Fitting a nanobody to a TfoX N-terminal domain

A surface that mixes greasy side chains, charged groups and exposed backbone asks two things of a binder: cover the hydrocarbon, and replace the hydrogen bonds that polar atoms lose when water leaves. Here a nanobody faces such a site on a bacterial TfoX N-terminal domain-containing protein. All structures and outcomes below are computed predictions, not experimental measurements.

Target sequence: MKPNLKNKYLEKIQGIVFDARPRLSSSSHQLEFKNCFGAVAGYLDNQIFITCGKFGLALRLPPKSLDKLFEQRGVKTLKYFKNGHIKKEYAVIPKYLLEDKIGFKKLIDKSILFAKK

Starting nanobody: QVQLVESGGGLVQAGGSLRLACIASGRTSSLYGMAWFRQAPGKEREFVAAIGFVLGRTYYGESVKGRFTISRDNAKNTVYLQMNRLKPEDTAVYFCAATSRLTLNFVRTEYYDFWGQGTQVTVSS

Co-folded model of the target and the binder:
Amino acid sequence: MKPNLKNKYLEKIQGIVFDARPRLSSSSHQLEFKNCFGAVAGYLDNQIFITCGKFGLALRLPPKSLDKLFEQRGVKTLKYFKNGHIKKEYAVIPKYLLEDKIGFKKLIDKSILFAKK
Amino acid sequence: QVQLVESGGGLVQAGGSLRLACIASGRTSSLYGMAWFRQAPGKEREFVAAIGFVLGRTYYGESVKGRFTISRDNAKNTVYLQMNRLKPEDTAVYFCAATSRLTLNFVRTEYYDFWGQGTQVTVSS
Repeated sequence: MKPNLKNKYLEKIQGIVFDARPRLSSSSHQLEFKNCFGAVAGYLDNQIFITCGKFGLALRLPPKSLDKLFEQRGVKTLKYFKNGHIKKEYAVIPKYLLEDKIGFKKLIDKSILFAKK
Repeated sequence: QVQLVESGGGLVQAGGSLRLACIASGRTSSLYGMAWFRQAPGKEREFVAAIGFVLGRTYYGESVKGRFTISRDNAKNTVYLQMNRLKPEDTAVYFCAATSRLTLNFVRTEYYDFWGQGTQVTVSS
């Protein structure tokens, strides 16, 4: 099965969420994805927690988690556009942290918990 | 804008098998997933199985896991439900459903915008 090539960020973000938290697909929570600004955002109960686009993959996280995460190499602020506003509450996660499966699962769990507030 | 037609229902003895088909027509390129639900008289509509089109993954209700298999034929815009080792408890009207929503949660009826008329499956003991 091959979705339209315009859905490459959708396939990536859904794959990442499914691999990290497969039980969300059968939970009582509303899990939905939306296109936005050439990117795809993931929502839990109408609260955004993750987004994927040209900038890579970003998580919406609470302030303490962001402060600690920005101390690590390669973590960046989120801008949807090169000259656009920094989206507060987000961190773009570099590839080596995405590949740390245990560490990334902890980060996505914090993002999901933050979205449930 | 999307029409769903089920087929393959009928009467079968316990332990038998049936294969349901759901043919989608219309603006099928907008679909991101298809599913089967069932409803017995006096009961709420129950999730049976789904296939998501983005990741190609399949999902099953606990009561049918290991006995039913959902599959998709992209060339024919058709989704199948292979039902093996049928039990009287599987007796229900089986509904095909499809969604244009970008979701990973395929068990909730609220995510399905298009529904077929249903096909009766009756499993006799």

Residues are numbered sequentially along each chain, not by an antibody scheme. Each trial mutates the current lead, which is initially the starting nanobody.

Trial 1 makes Arg57→Phe in CDR2, where arginine lies against target Phe18 and forms a salt bridge with Asp19. Relative to the current lead, the mutant is predicted to bind far worse. No reliable pose emerges. A wholly nonpolar ring may be a poor neighbour for the charged aspartate.

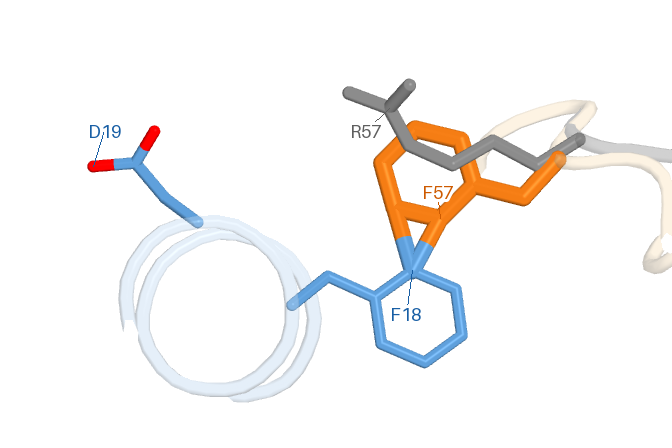
Arg57→Phe near target Phe18 and Asp19, with the old side chain gray, the new one orange and target residues blue. These views use one predicted model apiece and draw its polar contacts as dashes; a bond that most other predictions lack is treated as absent in the text.

Trial 2 makes Leu102→Gly in CDR3. The leucine touches target Leu10 and Phe33, and its backbone hydrogen-bonds to that of Phe33. The prediction classes this mutation as strongly affinity-reducing, and the binding geometry becomes uncertain. Glycine removes all side-chain packing and adds flexibility, which may unsettle the backbone pairing.

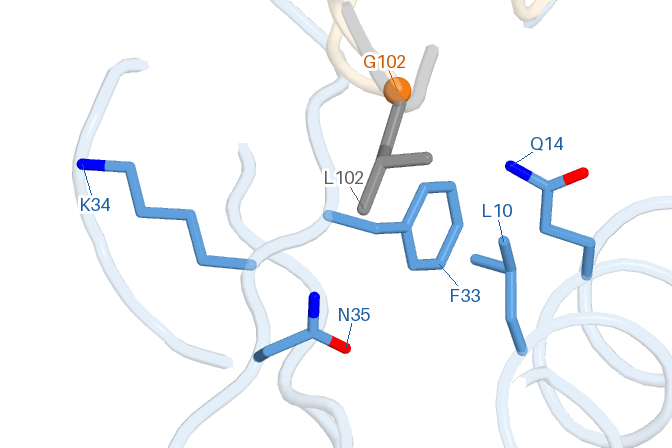
Leu102→Gly, overlaid on the earlier pose, near target Leu10 and Phe33.

Trial 3 makes Leu55→Glu in CDR2, where leucine rests on target helix residues Glu11, Gln14 and Gly15. Following the mutation, predicted binding is greatly reduced, with no dependable placement. The new carboxylate plausibly repels target Glu11 and is costly to withdraw from water.

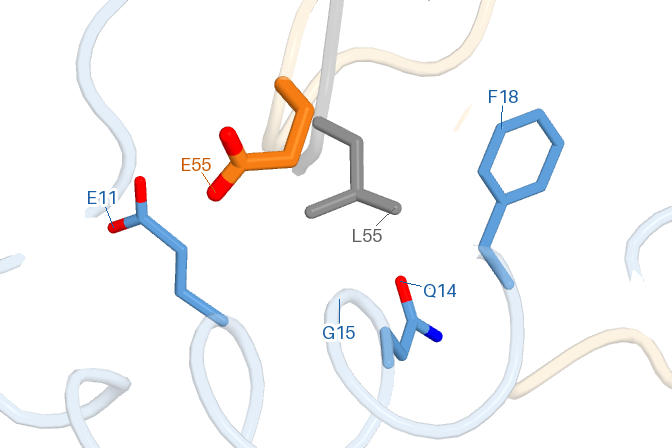
Leu55→Glu, overlaid on the earlier pose, near target Glu11, Gln14 and Gly15.

Trial 4 makes Arg108→Thr in CDR3, replacing a side chain that hydrogen-bonds to the backbone of target Ser28. According to the prediction, this makes the nanobody worse at holding the target. The new contacts are unresolved, but threonine is probably too short to reach that loop.

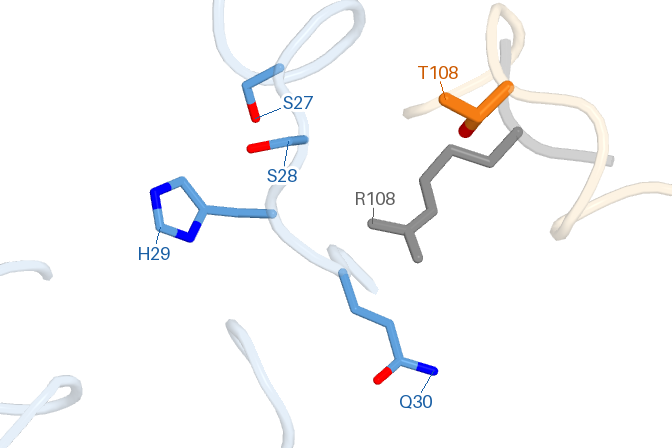
Arg108→Thr near target Ser27, Ser28 and His29.

Trial 5 makes Arg108→Tyr at the same link to target Ser28. Compared with the current lead, this mutant is expected to bind far worse, and its pose is unclear. Tyrosine can donate a hydrogen bond, but its rigid, neutral ring may be a poor substitute for arginine's flexible, charged arm.

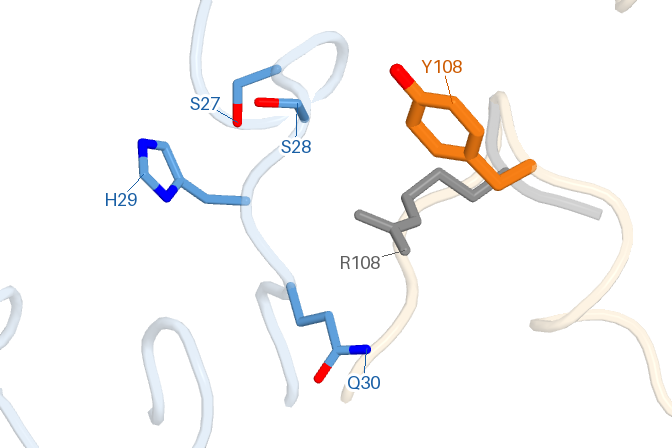
Arg108→Tyr, overlaid on the earlier pose, near target Ser27, Ser28 and His29.

Trial 6 makes Leu104→Phe in CDR3, where leucine nestles among target Gln14, Val17, Leu31 and Phe33. The computed verdict is affinity-reducing, with no trustworthy structure. This pocket between helix and strand may fit a branched side chain but not a broader ring.

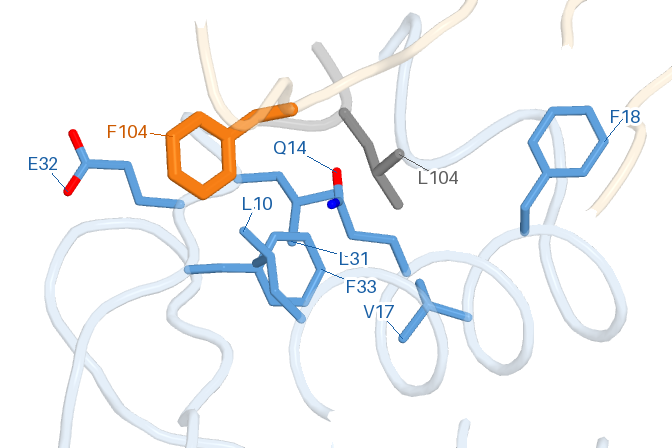
Leu104→Phe among target Gln14, Val17, Leu31 and Phe33.

Trial 7 makes Asn105→Gln in CDR3. The asparagine touches target Ser25 and hydrogen-bonds to the backbone of Ser27 and His29. Following this change, modelled binding is enhanced, and the mutant becomes the current lead.

Glutamine keeps both bonds, adds others to the backbone of target Leu24 and Leu31, and lies against Ser25, Gln30 and Leu31. Its extra methylene probably brings the amide within reach of more backbone partners. Elsewhere, binder Arg108 gains a bond to the backbone of target Ser27, while binder Leu55, Tyr59 and Val107 lose contact with target Glu11, Ser25 and Ser26, respectively.

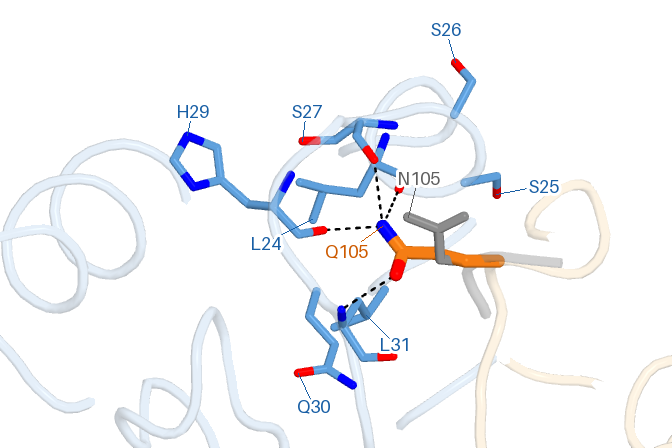
Asn105→Gln among target Leu24, Ser27, His29 and Leu31.

Trial 8 makes Leu55→Tyr, where leucine now touches target Gln14, Gly15 and Phe18. The prediction says this leaves the nanobody much worse at holding the target, without a settled pose. Because target Gly15 has no side chain, leucine can lie close to the helix, and tyrosine may be too bulky or polar for that spot.

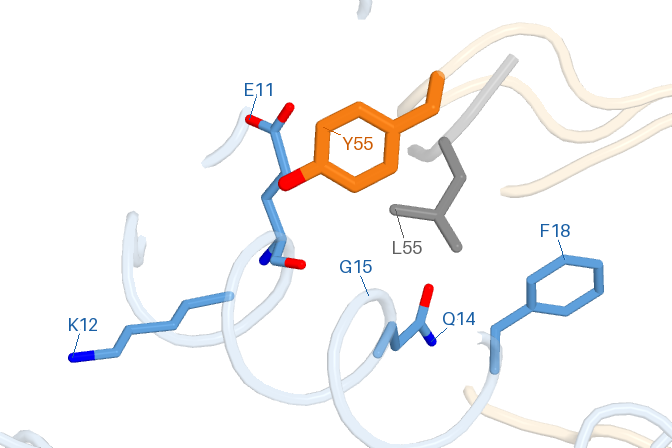
Leu55→Tyr, overlaid on the earlier pose, near target Gln14, Gly15 and Phe18.

Trial 9 makes Leu102→Ala, shortening the residue that touches target Leu10 and Phe33 and pairs with the Phe33 backbone. Relative to the current lead, the mutant is predicted to bind far better, and it is carried forward.

Alanine keeps the packing and backbone bond with target Phe33 and trades Leu10 for Pro3. The backbone of binder Thr103 gains a hydrogen bond to target Gln14, and binder Leu55 regains target Glu11. A methyl group may let the loop settle more favorably while restraining the backbone as glycine cannot.

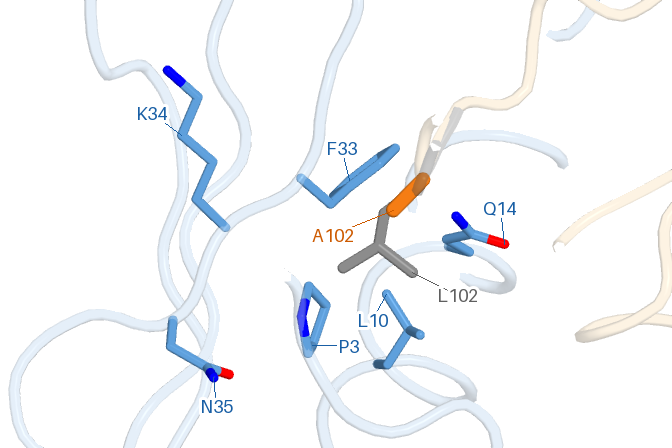
Leu102→Ala near target Pro3, Leu10 and Phe33.

Trial 10 makes Arg101→Met in CDR3, where arginine only grazes target Gln30 and Glu32. The mutation is computed to be strongly affinity-reducing, and no clear pose results. Such faint contacts do not explain the loss, although positive charge near Glu32 could matter.

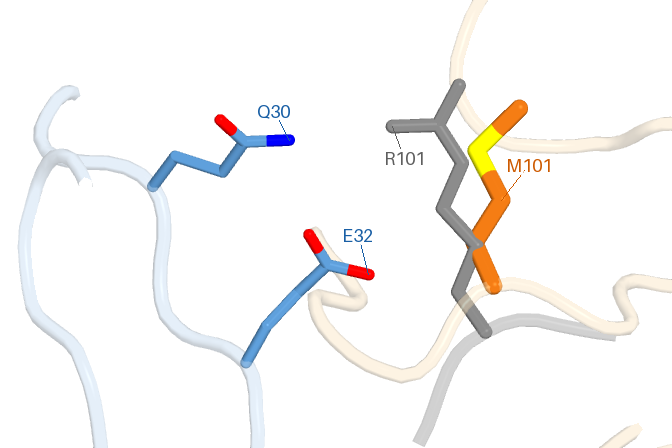
Arg101→Met, overlaid on the earlier pose, near target Gln30 and Glu32.

Trial 11 makes Ala102→Met, where alanine touches target Pro3 and Phe33. After the mutation, predicted binding is essentially unaltered, so alanine stays. Methionine retains the backbone bond and contacts target Leu10, Phe33 and Lys34. Size alone is evidently not the issue here, and an unbranched chain may adapt where leucine fits awkwardly.

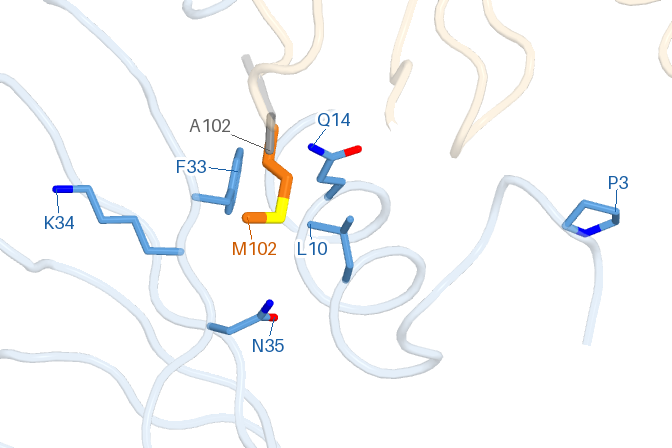
Ala102→Met near target Pro3, Leu10, Phe33 and Lys34.

Trial 12 applies Leu104→Phe to the current lead, whose leucine touches target Phe18 as well as Gln14, Val17, Leu31 and Phe33. According to the prediction, the nanobody becomes far worse at holding the target. Again it cannot be placed reliably, which suggests that the neighbouring mutations have made no room for a ring.

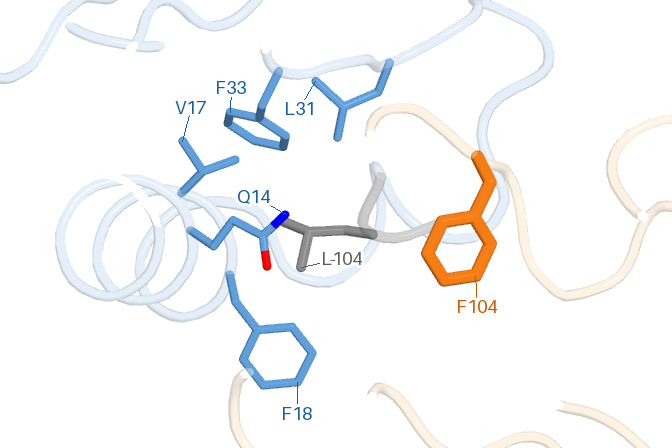
Leu104→Phe, overlaid on the earlier pose, among target Val17, Phe18, Leu31 and Phe33.

Trial 13 makes Leu31→Gln in the nanobody's own CDR1, where leucine just brushes target Leu5. Against the current lead, the mutant is expected to bind far worse, and its geometry is uncertain. The slight contact hardly accounts for this, but the leucine may help shape the binding loops.

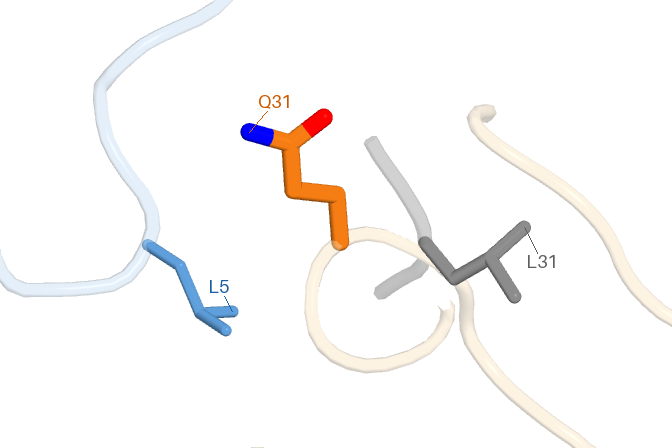
Binder Leu31→Gln, overlaid on the earlier pose, near target Leu5.

Trial 14 makes Tyr111→Val in CDR3. The tyrosine leans on target Gln30 and hydrogen-bonds to the backbone of target Leu31. The prediction classes the mutation as affinity-enhancing, and it joins the current lead. Valine makes no lasting target contact, but binder Arg108 now rests against target Ser26 and Ser27. The benefit is probably indirect, with removal of the ring letting that arginine settle against the loop.

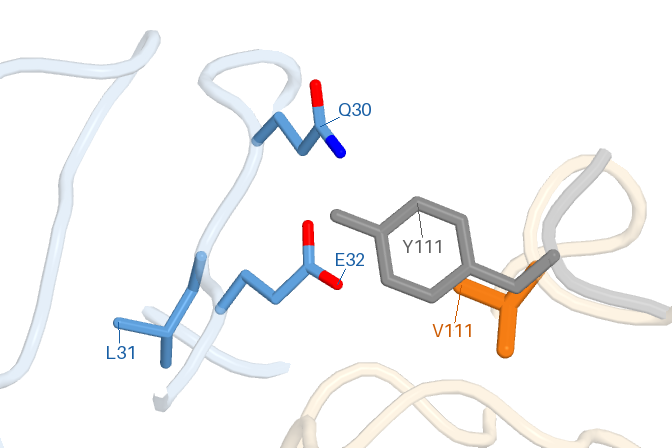
Tyr111→Val near target Gln30, Leu31 and Glu32.

Trial 15 makes Arg57→His, replacing the residue that meets target Phe18 and Asp19. Following the mutation, computed binding is about the same, and arginine is kept. Histidine still touches Phe18 but forms no salt bridge, while binder Leu55 loses target Phe18 and binder Arg108 loses target Ser26. The salt bridge thus appears dispensable in this background, and histidine's polarity may explain why it is tolerated where phenylalanine earlier is not.

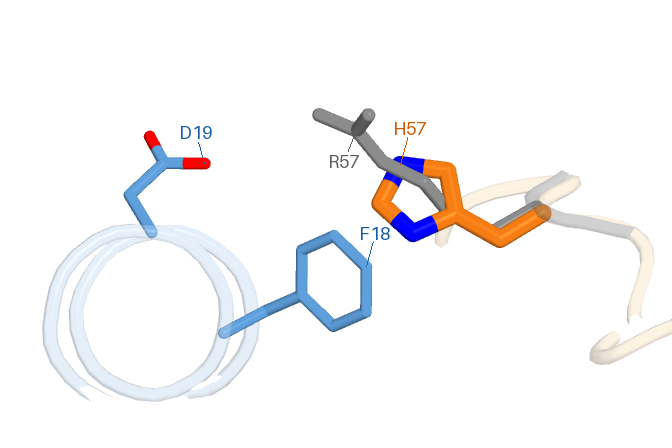
Arg57→His near target Phe18 and Asp19.

Trial 16 makes Arg101→Lys, at the glancing contact with target Gln30 and Glu32. By the prediction, the nanobody is no better or worse at holding the target, so arginine stays. Lysine has no persistent target contact, and binder Tyr32 loses its contact with target Lys2. Taken with the methionine result, this suggests that positive charge matters more here than any particular contact.

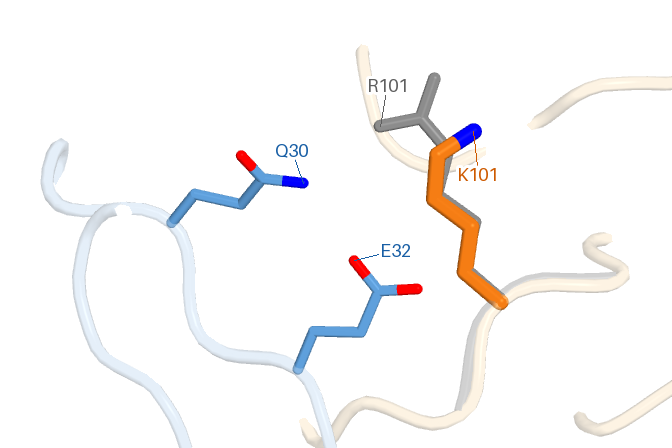
Arg101→Lys near target Gln30 and Glu32.

The best design overall carries Asn105→Gln, Leu102→Ala and Tyr111→Val. It is predicted to bind far better than the starting nanobody, and its interface is modelled with confidence.

Final nanobody: QVQLVESGGGLVQAGGSLRLACIASGRTSSLYGMAWFRQAPGKEREFVAAIGFVLGRTYYGESVKGRFTISRDNAKNTVYLQMNRLKPEDTAVYFCAATSRATLQFVRTEVYDFWGQGTQVTVSS

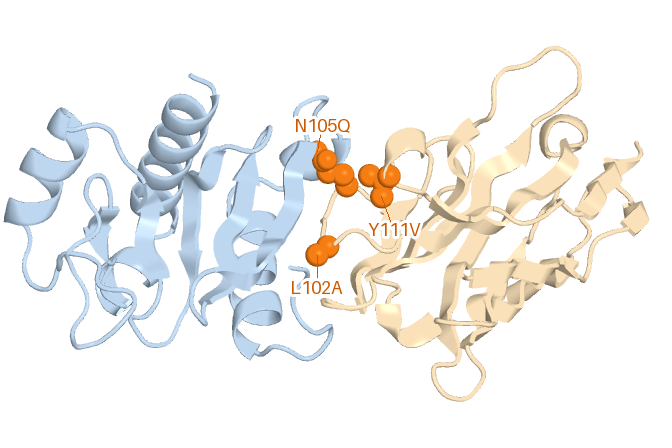
The final complex, with the target pale blue, the binder pale orange and the side chains that differ from the start as orange spheres.

The predictions favor a binder whose CDR3 follows the target's exposed backbone and fills the adjoining pocket. That means alanine or methionine at 102 pairing with target Phe33, Thr103 bonding to the backbone of target Leu31, leucine at 104 between helix and strand, and glutamine at 105 reaching several backbone groups. Arginine at 108 suits the serine-rich loop, and valine is preferred to tyrosine at 111. Against the target helix, they favor leucine at binder position 55 and a polar residue able to lie on target Phe18 at position 57. They also favor keeping binder Leu31 and a positive charge at 101, despite scant contact.

The changes they disfavor are glycine at 102, aromatic bulk at 55, 104 or 108, glutamate at 55, phenylalanine at 57 and a short threonine at 108.